User: What surface does this nanobody cover on its target, a HypC/HybG/HupF family hydrogenase formation chaperone from Clostridium?

Target: MCLGVPLKVIKIHGKEAVGEINNITKKIRIDFVPNVQIGDFVMVHAGFALDVMEKEDANETIDILNQVMEKENEL

Starting binder: QVQLQESGGGLVQPGGSLRLSCAASGDVSSIDAVGWYRQSPGKQRELVATIASDGSTYHVYSVKGRFTISRENAKNAWYLQMNSLKPEDTGVYYCHAALKYDPPSWGQGTQVTVSS

Backbone model:
Amino acid sequence: MCLGVPLKVIKIHGKEAVGEINNITKKIRIDFVPNVQIGDFVMVHAGFALDVMEKEDANETIDILNQVMEKENEL
Amino acid sequence: QVQLQESGGGLVQPGGSLRLSCAASGDVSSIDAVGWYRQSPGKQRELVATIASDGSTYHVYSVKGRFTISRENAKNAWYLQMNSLKPEDTGVYYCHAALKYDPPSWGQGTQVTVSS
């Protein structure tokens, strides 16, 4: 099961960007997605954005991640 | 600076295989990740596969299961093994190095033609 972690791009500076999920930010490299724009969602692996995700797909992935984390707290 | 040289392209029949090579020289320690791109006639250059310095790989959906990116650290070389080639894979393949402190380096490209 390979579930990529989507981040929303909130800042871009050169070959670097800041991505965000659930109010957590990460510095990422955008060398492989040079046309990315602020507001786009990207799939991140090993600190690099590798694909620009459709917004609906990114939101589905985030919802699944949130459901998993909520179930861990029910024990 | 980093210089990249691709090789291994050619003419192949559908279903055939090729192995592309990318040799790096210069400041090779500055390479953080390597990617292969391709450009089909009349289309934009597109990412095909990446390998990061920790060895983790990514392949785009259209080549997953057919292409494999790899690297040989002792030779400062990266490879793209292309199996089950299709006419749609025809294009110029470029090696791309993401560098620590500089804009990325690109090779000159190698032609892959898949045709009967």

Model: It covers a largely hydrophobic patch formed by target F32, M43, H45, F48 and L50, along with the charged K15, R29 and D31. All structures and outcomes here are computed, not measured. Numbering runs sequentially along each chain, without an antibody scheme, and mutations always refer to the binder.

User: In CDR1, D32 forms a salt bridge with target R29. Should D32Y be considered a gain-of-binding mutation?

Model: No, it is predicted to lose binding. The mutant has no reliable placement on the target, plausibly because tyrosine cannot supply the charge that pairs with arginine.

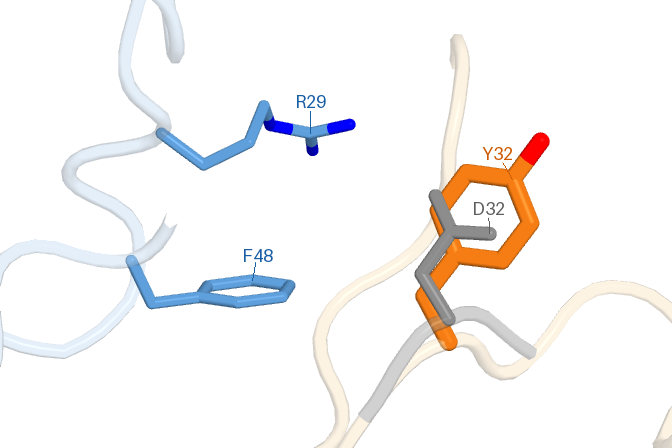
D32Y beside target R29 and F48, with the old side chain gray, the new one orange and target residues blue. Only one of the repeated predictions is pictured each time, with dashes for its possible hydrogen bonds; the discussion ignores those that don't recur across predictions.

User: Binder A33 rests against target F32 and F48, and binder Y58 against target M43 and L50. Binder V34 and D54 graze target F32 and A46, respectively. Would A33F, V34N, D54E and Y58F together strengthen the grip?

Model: No, the predicted grip weakens. No dependable pose emerges. Crowding at position 33 or an asparagine at the normally inward-facing position 34 could contribute, but neither is isolated.

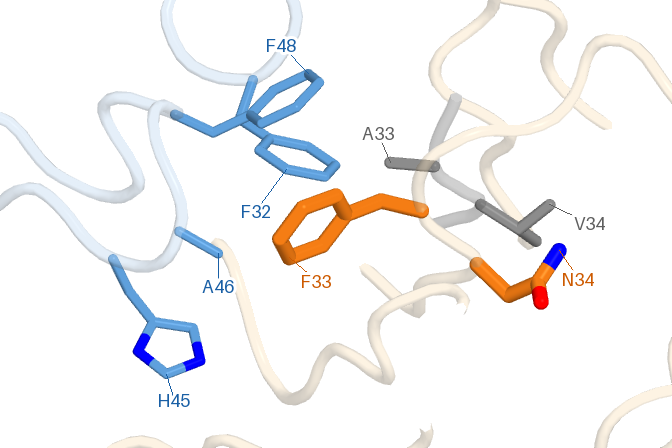
A33F and V34N near target F32, H45, A46 and F48.

User: Binder A52 and D54 skim target A46, binder Y58 meets target M43 and L50, and binder A98 touches target D31. Explain whether combining A52Y, D54N, Y58K and A98D gains or loses affinity.

Model: It loses predicted affinity, and its docking is uncertain. Placing an acid beside target D31 may cause repulsion, and lysine removes an aromatic ring from a greasy surface, though the causes cannot be separated.

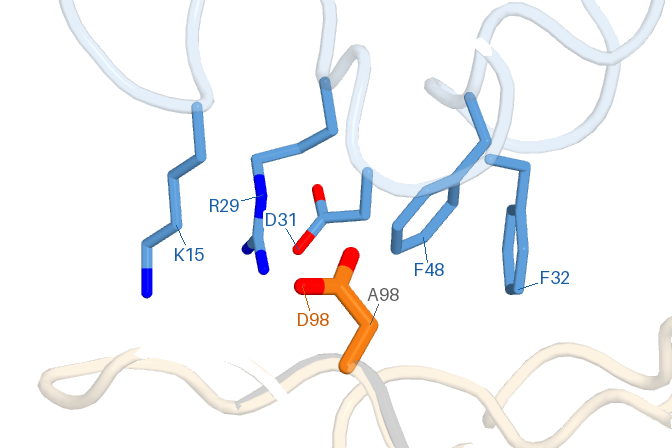
A98D, overlaid on the earlier pose, near target K15, R29, D31, F32 and F48.

User: T57 in CDR2 only brushes target H45. Does T57D weaken the interaction?

Model: No, the modelled interaction is essentially unaffected. Aspartate makes the same glancing contact, suggesting this side chain contributes little. The starting design remains the incumbent, the best so far.

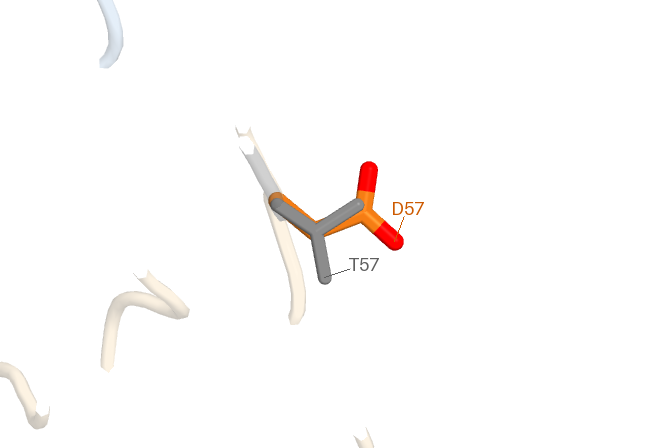
T57D, with no target residue close enough to draw.

User: D102 in CDR3 has a backbone hydrogen bond with target K15. Could D102S weaken the interaction?

Model: Unlikely; it is expected to stay similar. Serine keeps that bond, so the negative charge seems dispensable. The mutation is not kept.

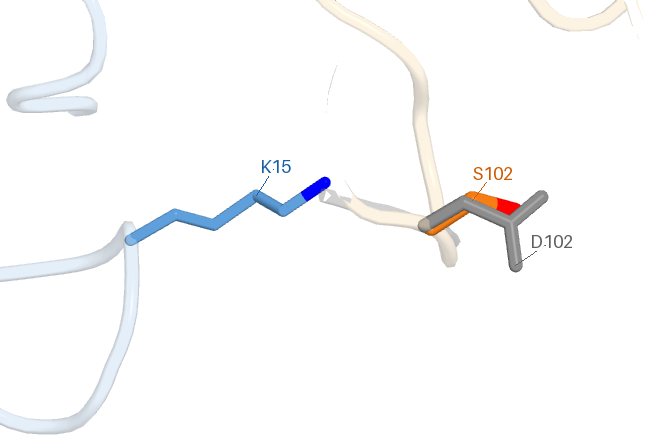
D102S beside target K15.

User: Y58 in CDR2 lies against target M43 and L50. Should Y58W be considered a gain-of-binding mutation?

Model: Yes, it gains predicted binding and becomes the incumbent. Tryptophan leans on target L50 but no longer on M43. Its broader ring may cover the leucine better, though the contacts alone do not explain the gain.

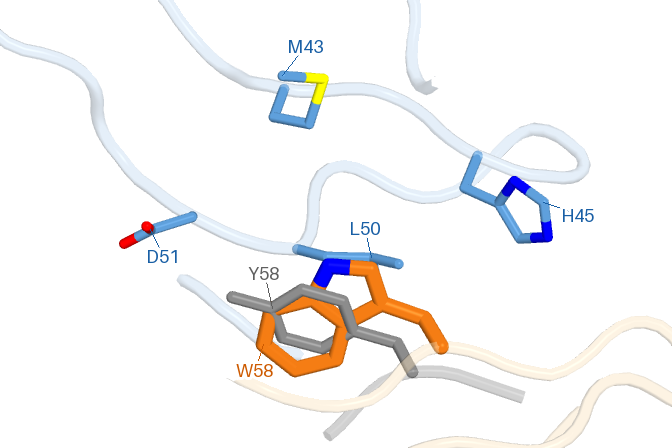
Y58W near target M43, H45, L50 and D51.

User: Binder D32 pairs with target R29, and binder D102 hydrogen-bonds with target K15. Would D32N with D102S strengthen the grip?

Model: No, the computed grip is far weaker, with no trustworthy pose. Since D102S alone is neutral in the starting design, suspicion falls on D32N, which keeps the size of aspartate but removes its charge.

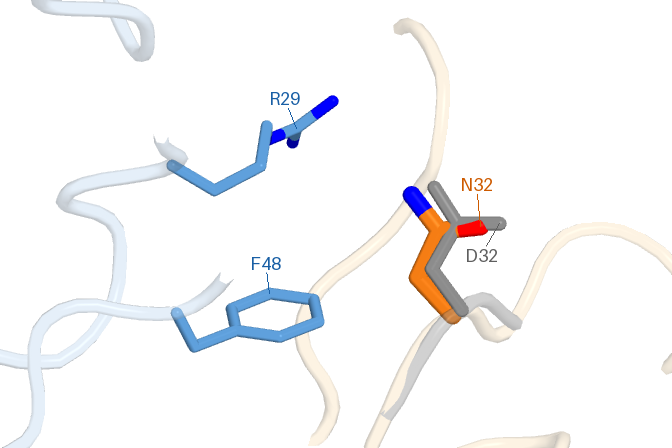
D32N beside target R29 and F48.

User: T50 in CDR2 touches target F32 and L50. In CDR3, L99 has backbone bonds with target K15 and R29, D102 has one with target K15, and P104 makes no lasting contact. Does a mutant with T50F, L99I, D102L and P104A gain or lose affinity?

Model: It gains predicted affinity, and all four mutations carry forward. Binder F50 spans target F32, H45, A46, F48 and L50. Positions 99 and 102 keep their bonds to target K15, which A104 now grazes, but I99 lacks the bond to target R29. Binder A98 reaches target F32, while binder K100 touches target R29 and forms a salt bridge with target E16. A ring filling the hydrophobic patch is an attractive explanation, but no single mutation can take the credit.

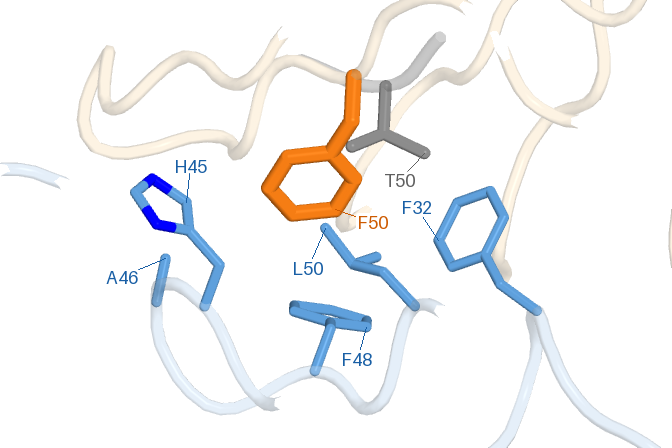
T50F among target F32, H45, A46, F48 and L50.

User: Y101 in CDR3 has no persistent contact with the target. Does Y101D weaken the interaction?

Model: No, the predicted interaction hardly changes, and the incumbent stays. Aspartate also remains unengaged, which probably explains why such different chemistry is tolerated.

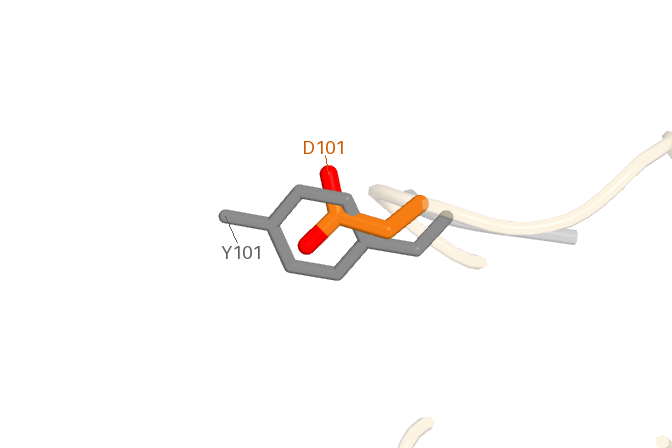
Y101D, with no target residue near enough to show.

User: Binder G35 just reaches target F32, and binder T57 now has a backbone hydrogen bond with target H45. Could G35K with T57S weaken the interaction?

Model: Yes, it is predicted to weaken greatly, leaving no convincing pose. Position 57 has already tolerated aspartate, so the likelier problem is a long, charged lysine forced in beside the target's aromatic ring.

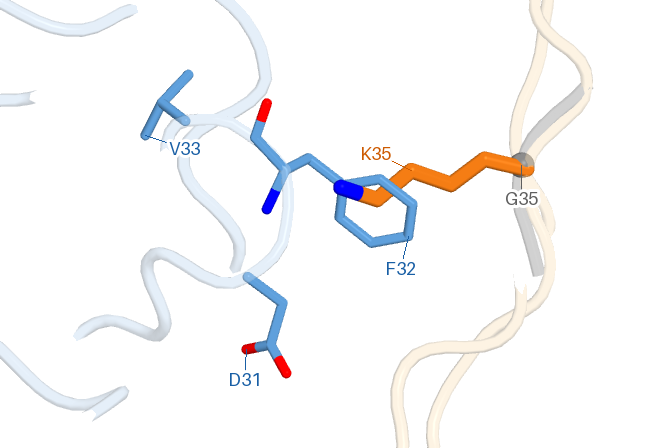
G35K, overlaid on the earlier pose, near target D31, F32 and V33.

User: I99 in CDR3 has a backbone bond with target K15. Should I99M count as a gain-of-binding mutation?

Model: Yes, it gains computed binding and joins the incumbent. The same bond persists, so the contacts leave the gain unexplained. An unbranched side chain may let the loop settle more easily.

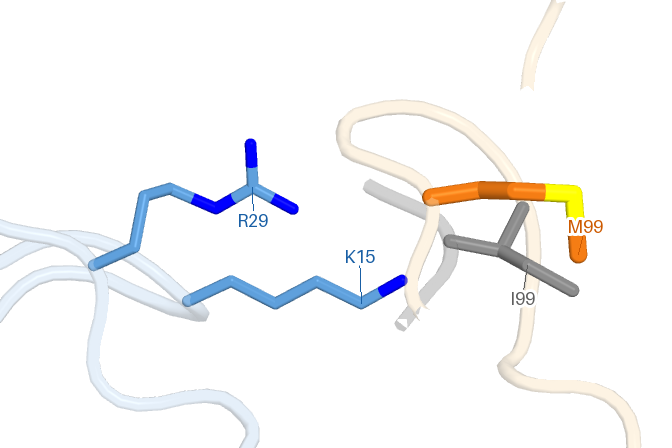
I99M near target K15 and R29.

User: Binder D32 pairs with target R29, and binder W58 now rests on target H45 and L50. Would D32E with W58F strengthen the grip?

Model: No, the predicted grip weakens sharply. Both new residues keep those contacts, and binder M99 adds a backbone bond with target R29, while binder K100 loses its salt bridge with target E16. The longer glutamate may strain the pairing with arginine, but the contacts do not clearly account for so large a drop.

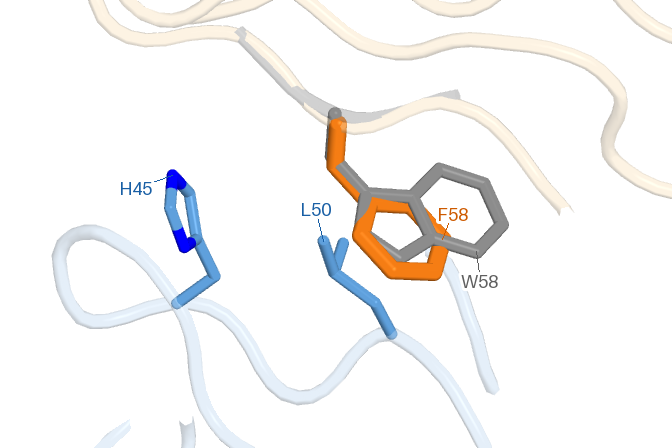
W58F beside target H45 and L50.

User: Binder W58 sits against target H45 and L50, and H96 in CDR3 against target F32. Explain whether W58F with H96G gains or loses affinity against the incumbent.

Model: It gains predicted affinity, and both mutations are kept. G96 scarcely meets target F32, while binder F58 spreads across target C2, L3, G4, M43, H45 and L50. In the framework, Y37 hydrogen-bonds to the backbone of target L50, and L47 leaves target F32 for packing and a backbone bond with target D51. Binder F50 loses target A46, and binder K100 loses its bridge to target E16.

Removing the histidine may let the binder seat differently. The preceding loss could therefore reflect D32E, or a need for G96 alongside F58. The E16 bridge disappears in both mutants, so it seems inessential.

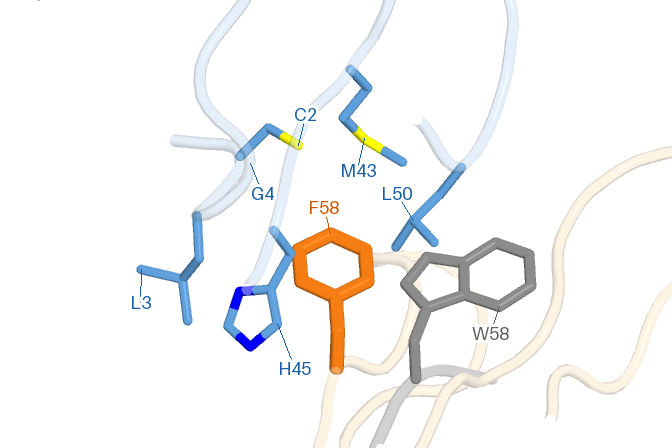
W58F among target C2, L3, G4, M43, H45 and L50.

User: A33 in CDR1 now nestles against target F48. Does A33W weaken the interaction?

Model: Yes, the modelled interaction is much weaker. The mutant cannot be placed with confidence, probably because tryptophan overfills a space suited to a methyl group.

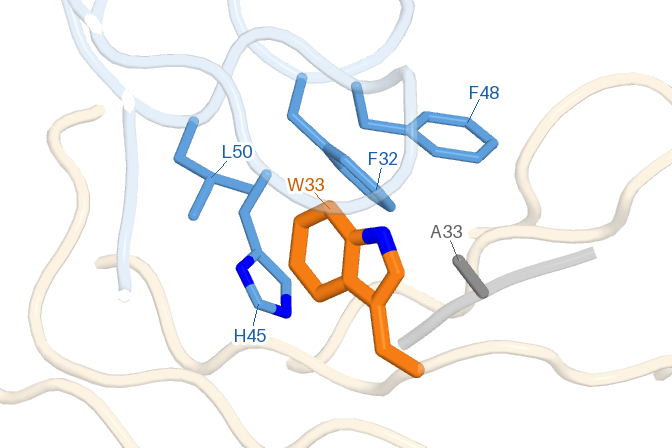
A33W near target F32, H45, F48 and L50.

User: Binder A33 touches target F48, and binder F50 covers target F32, H45, F48 and L50. Could A33F with F50T weaken the interaction?

Model: Yes, a large loss is predicted. The pose shifts, with binder F33 meeting target F32, H45, A46 and L50, and binder T50 retaining only target L50. CDR3 gains backbone bonds with target R29 and D31, but binder D32 loses its salt bridge, L47 its bond to target D51, and F58 its contact with target G4. A ring at position 33 apparently cannot stand in for one at 50.

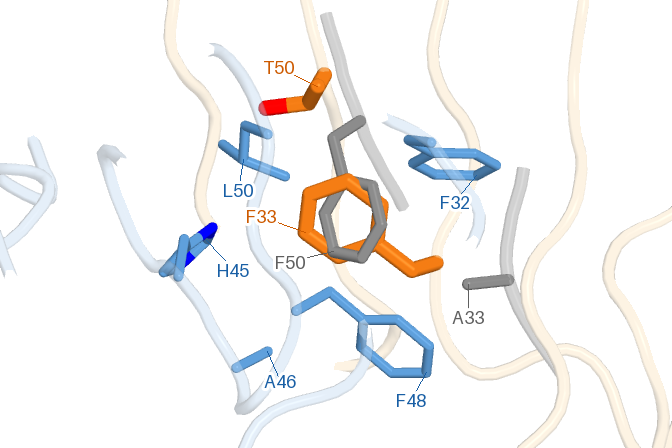
F50T and A33F near target F32, H45, A46, F48 and L50.

User: A52 in CDR2 grazes target A46, and M99 in CDR3 now has backbone bonds with target K15 and R29. Should A52D with M99L be considered a gain-of-binding mutant?

Model: Yes, it gains predicted binding and becomes the incumbent. Both positions keep their contacts, while binder F50 regains target A46 and binder S56 hydrogen-bonds with target H45. A small adjustment of CDR2 may be responsible, though either mutation could drive the gain.

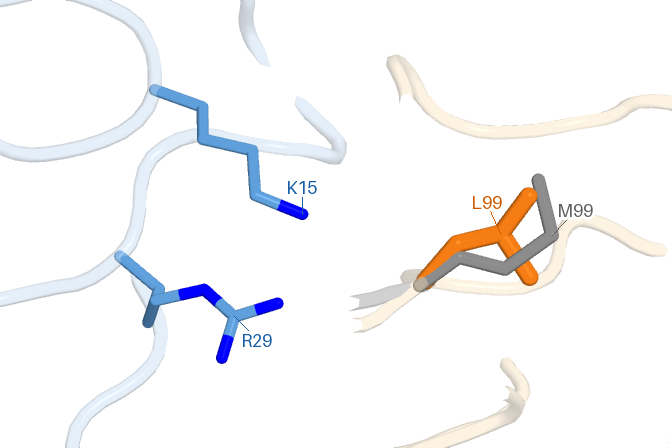
M99L near target K15 and R29.

User: Binder F50 covers the patch around target F32 and F48, and binder F58 stretches from the target's N-terminal residues to its M43, H45 and L50. Would F50L with F58I strengthen the grip?

Model: No, the expected grip is far weaker. The leucine reaches only target F32 and L50, and the isoleucine only target L3 and H45. Binder L47 also stops packing against target D51, and binder T57 loses its bond with target H45. Smaller aliphatic groups seem unable to cover the surface that the rings do.

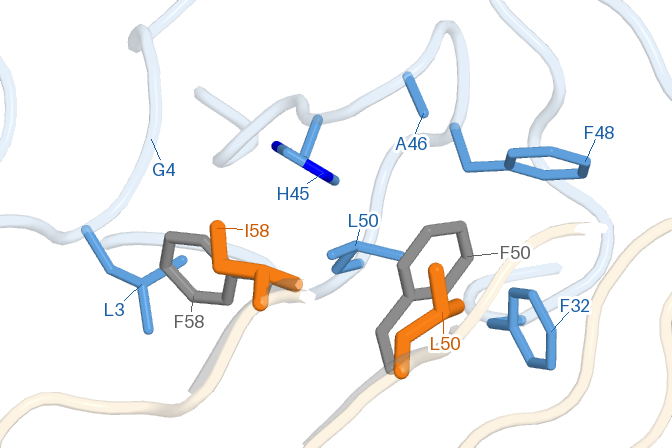
F58I and F50L near target L3, G4, F32, H45, A46, F48 and L50.

User: L102 in CDR3 has a backbone bond with target K15. Does L102D gain or lose affinity?

Model: Neither; predicted affinity is conserved, and the incumbent stands. The bond survives, although binder Y37 stops packing against target L50. A backbone contact presumably asks little of the side chain here.

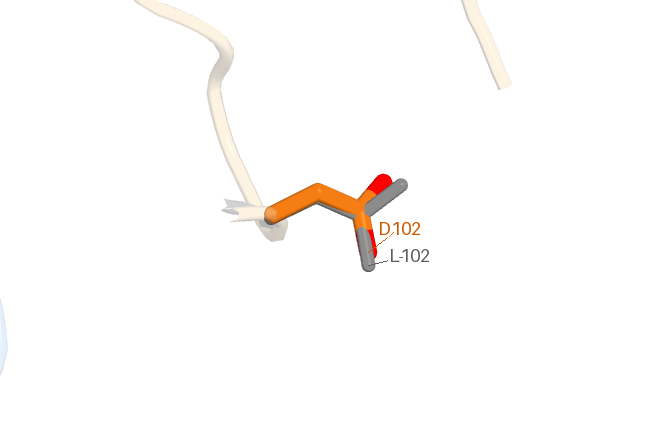
L102D, with no target residue close enough to draw.

User: Which design is best overall?

Model: The one carrying T50F, A52D, Y58F, H96G, D102L and P104A, with position 99 back at leucine. It is predicted to bind far better than the start, through a confidently modelled interface.

Final binder: QVQLQESGGGLVQPGGSLRLSCAASGDVSSIDAVGWYRQSPGKQRELVAFIDSDGSTFHVYSVKGRFTISRENAKNAWYLQMNSLKPEDTGVYYCGAALKYLPASWGQGTQVTVSS

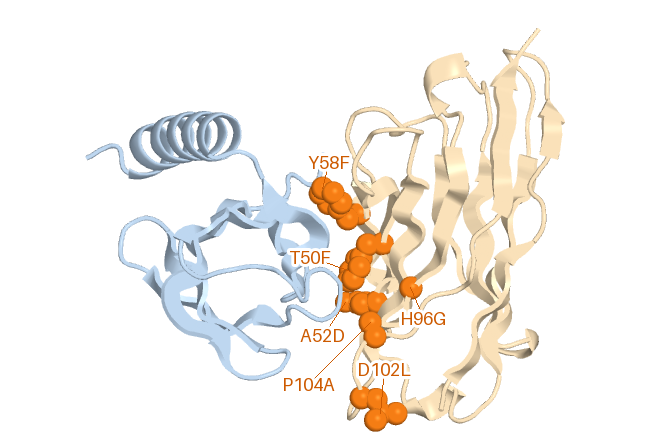
The final complex, with the target pale blue, the binder pale orange and side chains that differ from the start as orange spheres.

User: What does this target want from a binder?

Model: The predictions favor aromatic rings at binder positions 50 and 58. One phenylalanine covers the patch around target F32, F48 and L50, and the other, when paired with binder G96, extends to the target's N-terminus. They also favor aspartate at 32, facing target R29, and small residues at 33 and 35. Framework Y37, L47 and W106 add packing, while S56 and T57 in CDR2 hydrogen-bond with target H45.

CDR3 holds target K15 and R29 through backbone bonds. Leucine or methionine suits position 99, and positions 101 and 102 tolerate quite different side chains. The predictions argue against replacing D32, adding bulk at 33 or 35, or trading both rings for aliphatic groups, although much of that evidence comes from combined mutations.